Edits to a nanobody against a PPOX class F420-dependent oxidoreductase

The target was a PPOX class F420-dependent oxidoreductase from Actinomycetota, possibly a single domain of it.

Target sequence: MTAPDTSALDAAKYVALTTFRRNGDPVTTPIWTVQHMDGWACTTGPESGKVKRLRHTARIEVAPCDFQGRVADDAPRFLGTGRVVTDRAEFSKISKAVSKKYWILSTAMDLWEQVASLFRTRETEGAVAWTVDGPA

Starting nanobody, numbered sequentially rather than by an antibody scheme: QVQLQESGGGLVQPGGSLRLSCAASGSFGIFVGMGWYRQTPGNQRELVATIFSSGITIYADSLKGRFTISRENAENTVYLQMNSLKPEDTAIYYCKYTVMLNPGEYGSYWGQGTQVTVSS

Predicted starting complex, target first:
């Protein structure tokens, strides 16, 4: 079995990450994506739903998406394995990569996003990482 | 990895003024804004003022005109100028630093708080 062609994930600005509840129900959220080790990673709240789900179920699915999490009908989709990052040095490396890739969003946010930030905040310092096992 | 240091609180007579400052060090996520909240015993923290990365400001309705928020980008410091202070402004004032973690996902850091007491 040859390694999957993941060039679409490397090129993506955002990916739709699917994690699973204990009953198998999927939950899909848009996330940032940066290259990390032999896979990818993002920042997230340490008690976010995706972190909670990854603590019990490592299965993930990913696909390139837009900022709102919409996946094109013809977008490539991938099956993979995710984990919660617990190492402080690894977390710091992921955080720096995210900042380098996405810094311009600080100046490009629309008014709605700015106002929403007043009402929807959580604990800040968490991260997840994943690898791809093959095409979906 | 963001630490906040508030200063400028204290005791002041009604009608007086105070200037609060909050210096942020470190970084995490993508900066969205900084602001001030206040809290009295037995109550939830309430918004006082926020200044966003864009420079847009928001104030609580009852405070507009008496309080002014400003930001010094080079020092990563936000200020709250509080004029015409009233006993009802007595509270602990907290600095909040807000970041974006992912599309539509936000996080915050809070300072330890600085006491403002308005009393004769």
């Amino acid at each position: 079995m040859t390694a999957p062609d993941t060039s679409a994930l490397d090129a993506a600005k955002y990916v739709a990450l699917t994690t699973f509840r204990r009953n198998g129900d999927p939950v899909t959220t848009p996330i940032w994506t940066v290259q990390h080790m032999d896979g990818w990673a993002c920042t997230t709240g340490p008690e976010s739903g995706k972190v909670k789900r990854l603590r019990h179920t490592a299965r993930i699915e990913v696909a390139p998406c837009d900022f709102q999490g919409r996946v094109a009908d013809d977008a490539p989709r991938f099956l993979g394995t995710g984990r919660v990052v617990t190492d402080r040095a690894e977390f710091s490396k992921i955080s720096k990569a995210v900042s380098k890739k996405y810094w311009i969003l600080s100046t490009a946010m629309d008014l709605w996003e700015q106002v929403a930030s007043l009402f929807r905040t959580r604990e800040t310092e968490g991260a997840v990482a994943w690898t791809v096992d093959g095409p979906a | 990895q963001v630490q906040l240091q508030e200063s400028g609180g204290g005791l002041v007579q009604p009608g007086g003024s105070l200037r609060l400052s909050c210096a942020a060090s470190g970084s995490f996520g993508i900066f969205v804004g900084m602001g001030w909240y206040r809290q009295t015993p037995g109550n939830q923290r309430e918004l006082v003022a926020t200044i966003f990365s864009s420079g847009i400001t928001i104030y609580a309705d009852s405070l507009k005109g008496r309080f002014t928020i400003s930001r010094e980008n080079a020092e990563n410091t936000v200020y709250l100028q509080m004029n015409s202070l009233k006993p009802e402004d007595t509270a602990i004032y907290y600095c909040k630093y807000t970041v974006m973690l992912n599309p539509g996902e936000y996080g915050s850091y809070w300072g330890q708080g600085t006491q403002v007491t308005v009393s004769s």

All structures and binding effects here were computed, not measured.

1. Relative to the starting design, L101F+S108D in CDR3 made the predicted interaction weaker. The binder's Phe101 still lay against target Thr44 but lacked the leucine's backbone hydrogen bond to Thr43. Binder Asp108 gave up the serine's hydrogen bonds to target Thr121 and Arg122, and binder Glu105 lost its salt bridge to that arginine. These polar losses plausibly mattered, though neither edit could be blamed alone.

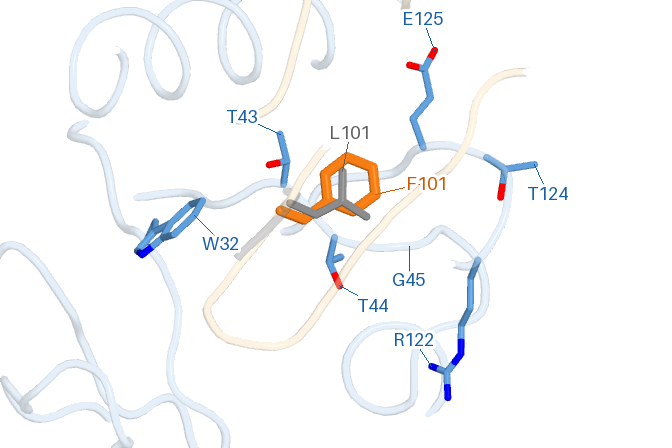
L101F near target Thr43, Thr44 and Arg122, with the old side chain gray, the new one orange and target residues blue. Throughout, dashed lines are the polar contacts of just the one model drawn; the text goes by what most predictions agree on, which may be fewer bonds.

2. With P103F in CDR3, modelled engagement of the target intensified. The phenylalanine met the same largely nonpolar target patch as the proline: Tyr14, Pro30, Ile31, Trp32 and Phe67. That unchanged set did not explain the gain, but the loop may have settled differently without proline, since the binder's Lys96 gained a hydrogen bond to target Thr121. This variant became the incumbent.

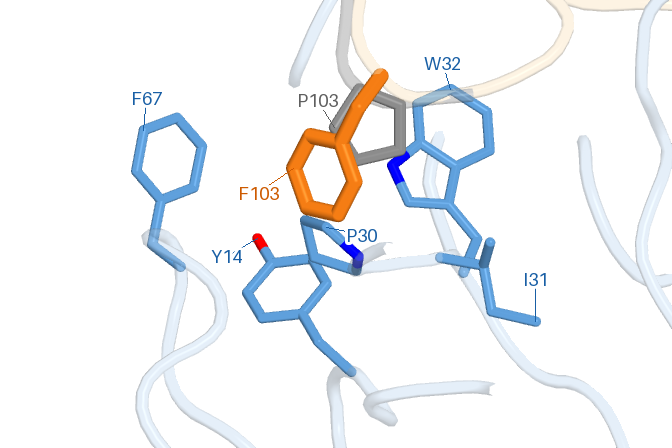
P103F beside target Tyr14, Pro30, Ile31, Trp32 and Phe67.

3. What F52Y+S53D in CDR2 did to predicted binding was reduce it sharply, leaving no dependable placement on the target. The binder's Phe52 had rested on Gln114 and Leu118 of a target helix, while its Ser53 grazed target Ser106. A new hydroxyl and a new charge may have been costly to bury there.

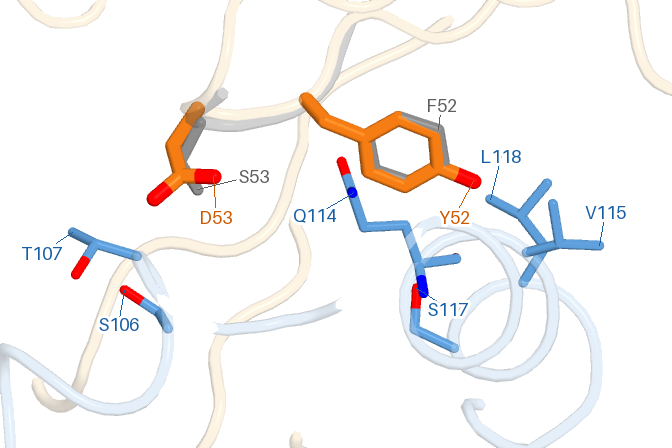
F52Y+S53D laid onto the earlier design's pose, near target Ser106, Gln114 and Leu118.

4. Compared with the incumbent, F31T+T98L+N102Y+E105Y made the predicted interaction far weaker, and the pose became uncertain. In CDR3, binder Asn102 had hydrogen-bonded to the backbone of target Trp32 and Thr43, and binder Glu105 had engaged target Thr44, Gly45 and Lys50. Tyrosines probably could not reproduce that network. The other edits may also have contributed: binder Phe31 had made a backbone hydrogen bond to target Ser106, though binder Thr98 had made little contact.

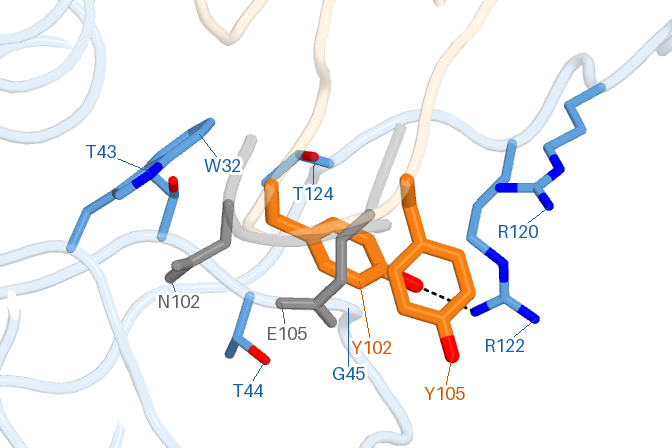
N102Y and E105Y among target Trp32, Thr43, Thr44 and Gly45.

5. Under L101N alone, computed engagement waned steeply, and no reliable complex emerged. The binder's leucine had packed against target Thr43, Thr44 and Glu125 while its backbone hydrogen-bonded to Thr43. Asparagine is similar in size but polar, which suggested that this CDR3 position needed a hydrophobic side chain to seat the loop.

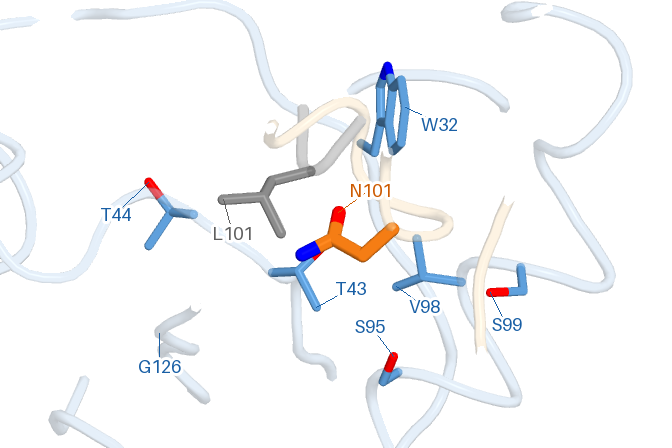
L101N laid onto the earlier design's pose, near target Trp32, Thr43 and Thr44.

6. The effect of I56N+M100W+G104I+G107R was a large drop in predicted binding, with no trustworthy pose. Binder Ile56 in CDR2 had touched target Leu111, and binder Met100 in CDR3 had fitted among target Trp32, Leu105, Ser106 and Met109. The two CDR3 glycines had made little contact, but glycine permits backbone turns that other residues resist. Crowding or a distorted loop was plausible, with no single edit isolated.

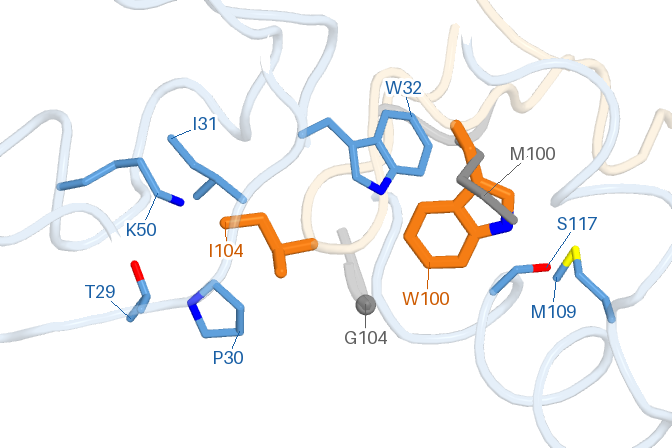
M100W and G104I laid onto the earlier design's pose, near target Ile31, Trp32 and Met109.

7. Against the incumbent, K96D+F103L+E105L+Y106H made the modelled interaction much weaker, and the nanobody could not be placed reliably. In the binder's CDR3, Lys96 had hydrogen-bonded to target Leu118 and Thr121, Phe103 had covered the patch around target Pro30, Glu105 had paired with target Lys50, and Tyr106 had lain against target Met109, Ser117, Arg120 and Thr121. Reversing one charge, removing another and reducing aromatic surface probably disturbed several footholds together.

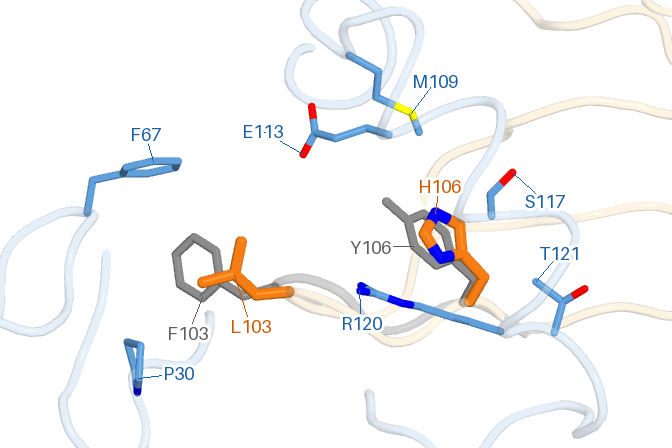
Y106H and F103L laid onto the earlier design's pose, near target Pro30, Phe67, Ser117 and Arg120.

8. With E105L+Y106L, predicted engagement fell away markedly, again without a credible pose. Leucine could supply neither the binder glutamate's salt bridge to target Lys50 nor its hydrogen bonds to Thr44 and Gly45. It also lacked the broad ring that binder Tyr106 had set against target Arg120 and Thr121. Either loss might have sufficed.

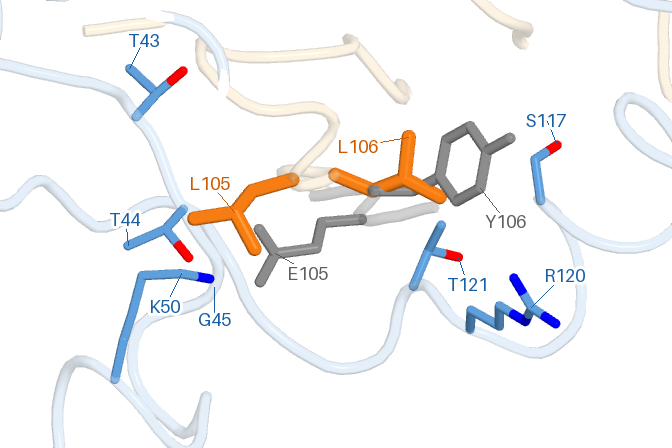
Y106L and E105L laid onto the earlier design's pose, near target Thr44, Lys50, Arg120 and Thr121.

9. What M100Y+L101F did to computed binding was lower it greatly. Binder Tyr100 kept target Trp32 but lost the methionine's contacts with Leu105, Ser106 and Met109. Binder Phe101 preserved the backbone hydrogen bond to target Thr43 and added packing on Gly45. The contacts therefore pointed toward position 100, where a rigid ring may fit less well than flexible methionine, although that edit was not tested alone.

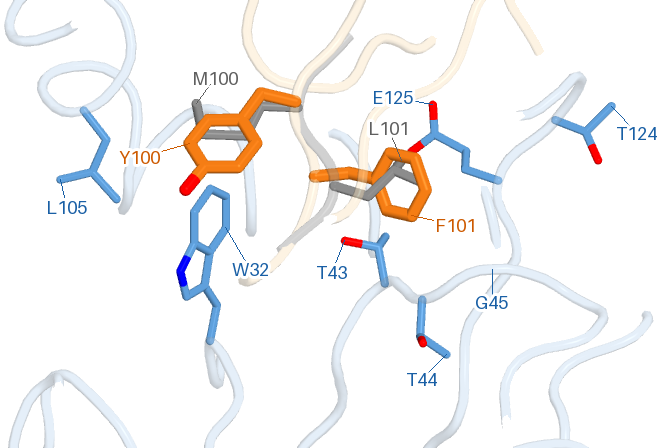
L101F and M100Y beside target Trp32, Thr43, Thr44 and Leu105.

10. Relative to the incumbent, G107E in CDR3 made the predicted interaction weaker. Where glycine had only brushed the target, the glutamate packed on Thr124 and hydrogen-bonded to the backbone of Glu125. However, binder Lys96 lost its hydrogen bond to target Thr121. Reduced loop freedom, perhaps compounded by placing an acid near target Glu123 and Glu125, may have outweighed the new contacts.

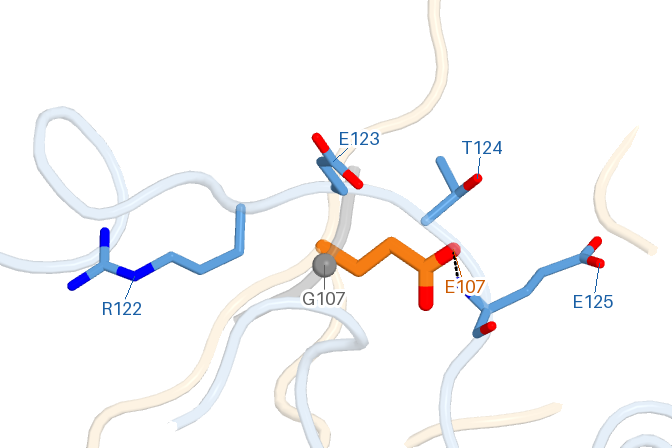
G107E beside target Arg122, Glu123, Thr124 and Glu125.

11. With S27Y+L101F, modelled engagement grew stronger. In CDR1, binder Ser27 had made no lasting contact, whereas tyrosine reached Lys96 and Ser99 on a target helix; an aromatic ring can lie well along a lysine's aliphatic stem. Binder Phe101 kept the backbone hydrogen bond to target Thr43 and spread onto Gly45, Arg122 and Thr124. L101F had also appeared in two losing variants, so it was evidently tolerated here, but its own contribution remained unknown. Both edits joined P103F in the incumbent.

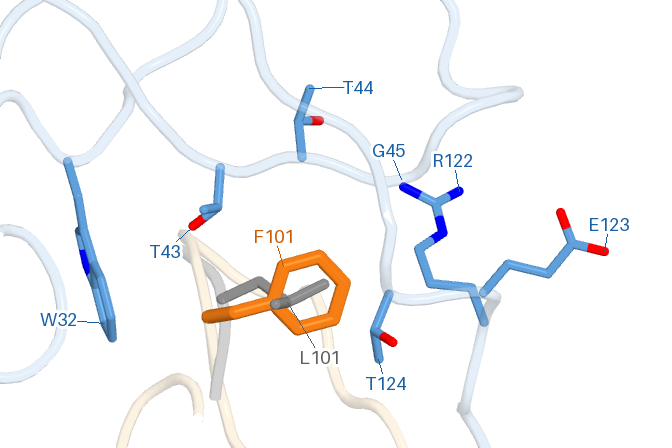
L101F among target Thr43, Thr44, Gly45, Arg122 and Thr124.

12. The effect of Y109H in CDR3 on predicted binding was to reduce it. The binder's tyrosine had hydrogen-bonded to target Thr124, and the shorter histidine bonded to Glu125 instead. In CDR1, binder Tyr27 lost target Ser99 and binder Phe28 lost Thr124, while other contacts appeared. The nanobody may have shifted slightly, but this mixed exchange gave no clear explanation.

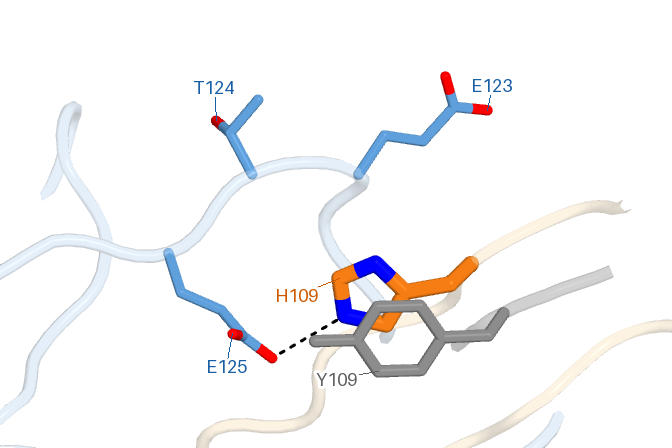
Y109H beside target Glu123, Thr124 and Glu125.

13. Compared with the incumbent, N102S made the computed interaction far weaker. The binder's asparagine had packed on target Ile31 and hydrogen-bonded to the backbone of Trp32 and Thr43, all of which serine scarcely reached. Polarity alone was apparently insufficient: this CDR3 site seemed to need the amide's length and its ability both to donate and to accept hydrogen bonds.

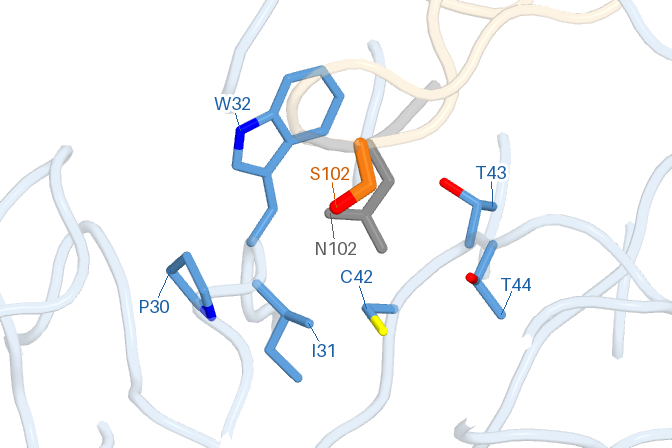
N102S near target Ile31, Trp32 and Thr43.

14. With I30V+F31H+I58W+F103V, predicted engagement increased. In CDR2, binder Trp58 packed on target Val115 and Leu118, where isoleucine had merely grazed Leu118. The other edits shed contacts. Binder Val30 let go of target Trp103, binder His31 lacked the earlier backbone hydrogen bond to target Ser106, and binder Val103 kept target Tyr14, Pro30 and Ile31 but not Trp32 or Phe67. Better coverage of the nonpolar helix face was an appealing explanation, though unproven, and all four edits were carried forward.

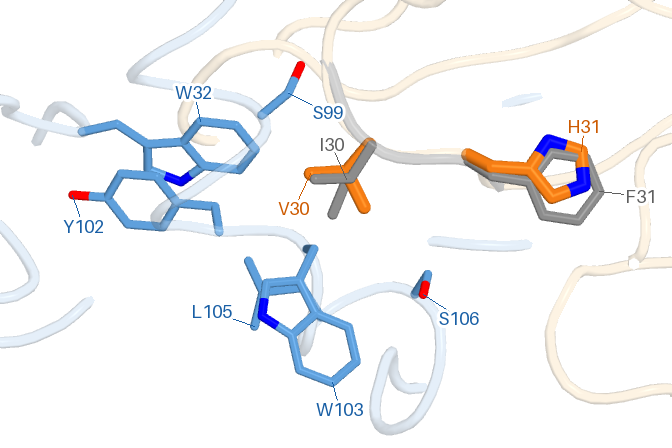
I30V and F31H near target Trp32, Tyr102, Leu105 and Ser106.

15. What F101D+N102W did to modelled binding was cut it severely, leaving the pose unresolved. Aspartate put a charge where the binder's Phe101 had packed around target Thr43 and Thr44. Tryptophan replaced the amide that had bonded to the target backbone at Trp32 and Thr43. The result agreed with the earlier single edits at both positions.

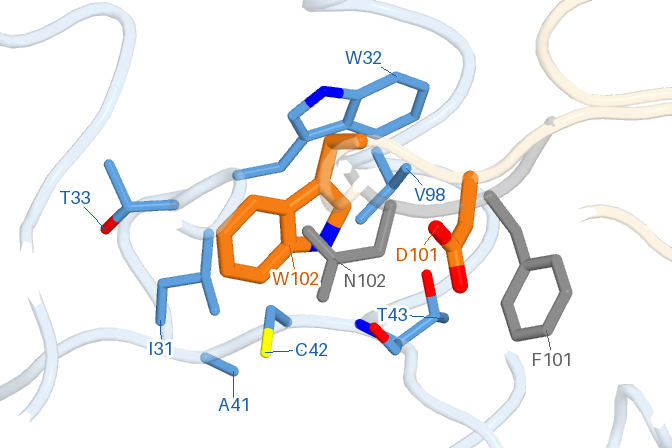
F101D+N102W laid onto the earlier design's pose, near target Ile31, Trp32 and Thr43.

16. Against the incumbent, S53G+F101Y+E105S+Y106F made the predicted interaction much weaker, with no convincing placement. Binder Ser53 had hydrogen-bonded to the backbone of target Ser106, and binder Glu105 had formed salt bridges with target Lys50 and Arg122. Losing that charge was a likely cause, as every variant lacking it had fared badly. Still, adding a hydroxyl to the well-packed ring at binder position 101, or removing one at 106, could not be ruled out.

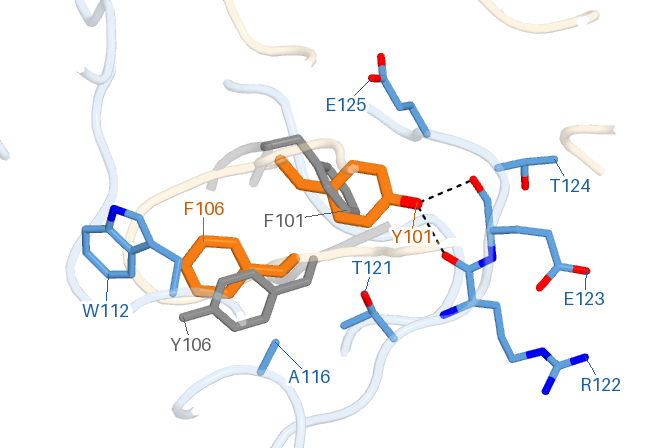
F101Y and Y106F near target Ala116, Thr121, Arg122 and Thr124.

17. Under V32Y in CDR1, computed engagement declined sharply. The binder's valine had sat against target Met109, Gln114 and Ser117. Tyrosine traded Gln114 for Ser106 and added a hydrogen bond to Ser117, but binder Phe28 lost target Thr43 and Thr124, and binder Val30 lost target Leu105. The larger ring may have nudged CDR1 out of its seat.

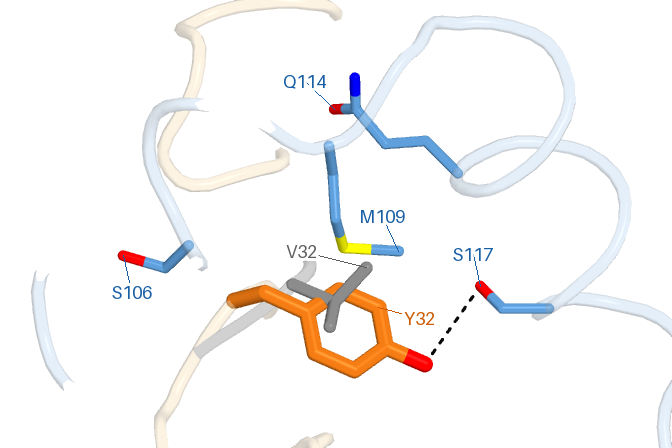
V32Y among target Ser106, Met109, Gln114 and Ser117.

18. The effect of V30I+V32I+S54N+V103P was a steep fall in predicted binding. The binder's Ile30 and Pro103 restored starting residues, and the proline regained target Trp32 and Phe67. However, binder Ile32 lost its packing on target Gln114, binder Asn54 lost the serine's hydrogen bond to that glutamine, and binder Phe101 lost its backbone bond to target Thr43. Extra bulk around Gln114 may have been responsible, although the edits could not be separated.

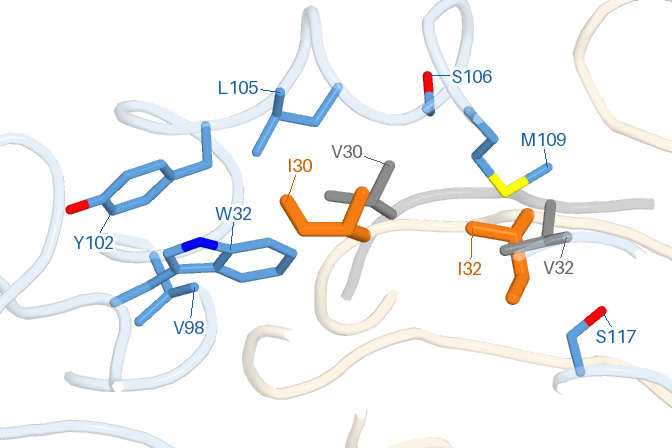
V30I and V32I near target Trp32, Leu105, Met109 and Ser117.

The best design overall was variant 14, which differed from the start by S27Y+I30V+F31H+I58W+L101F+P103V. Its predicted binding was far better than the start's, and its interface was modelled with confidence.

Final sequence: QVQLQESGGGLVQPGGSLRLSCAASGYFGVHVGMGWYRQTPGNQRELVATIFSSGITWYADSLKGRFTISRENAENTVYLQMNSLKPEDTAIYYCKYTVMFNVGEYGSYWGQGTQVTVSS

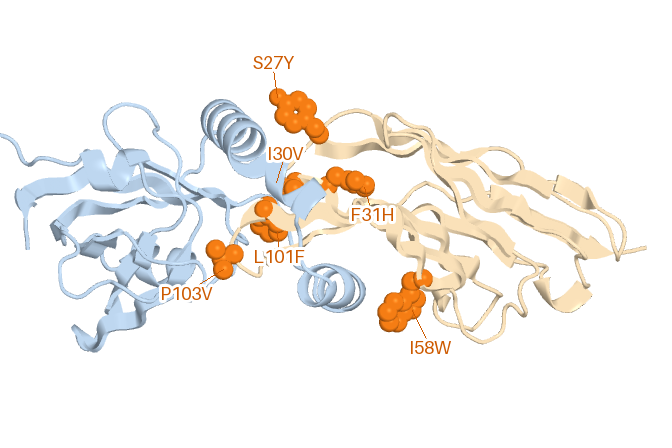
The whole final complex, with the target pale blue, the binder pale orange and side chains that differ from the start as orange spheres.

The predictions favored a binder anchored through CDR3, with Asn102 bonding to the target backbone at Trp32 and Thr43, and a hydrophobic leucine or phenylalanine at binder position 101. They also favored keeping binder Glu105 opposite target Lys50 and Arg122, flexible Met100 against target Trp32 and Met109, and Tyr106 against target Ser117 and Arg120, although those three were only changed in combinations. Binder position 103 accepted nonpolar residues of different sizes, with phenylalanine preferred to proline in the one direct comparison, and Tyr109 was preferred to histidine.

Along the target helices, the best model used binder aromatics: Tyr27 on target Lys96, Phe28 on target Phe91, and Phe52 and Trp58 on target Leu118. Between these it kept small side chains, with binder Val30 against target Tyr102 and binder Val32 and Ser54 at target Gln114. The predictions argued against enlarging binder position 32, making 101 polar, replacing Asn102 or Gly107, and putting a ring at 100. An added hydrogen bond did not pay when existing contacts were lost with it.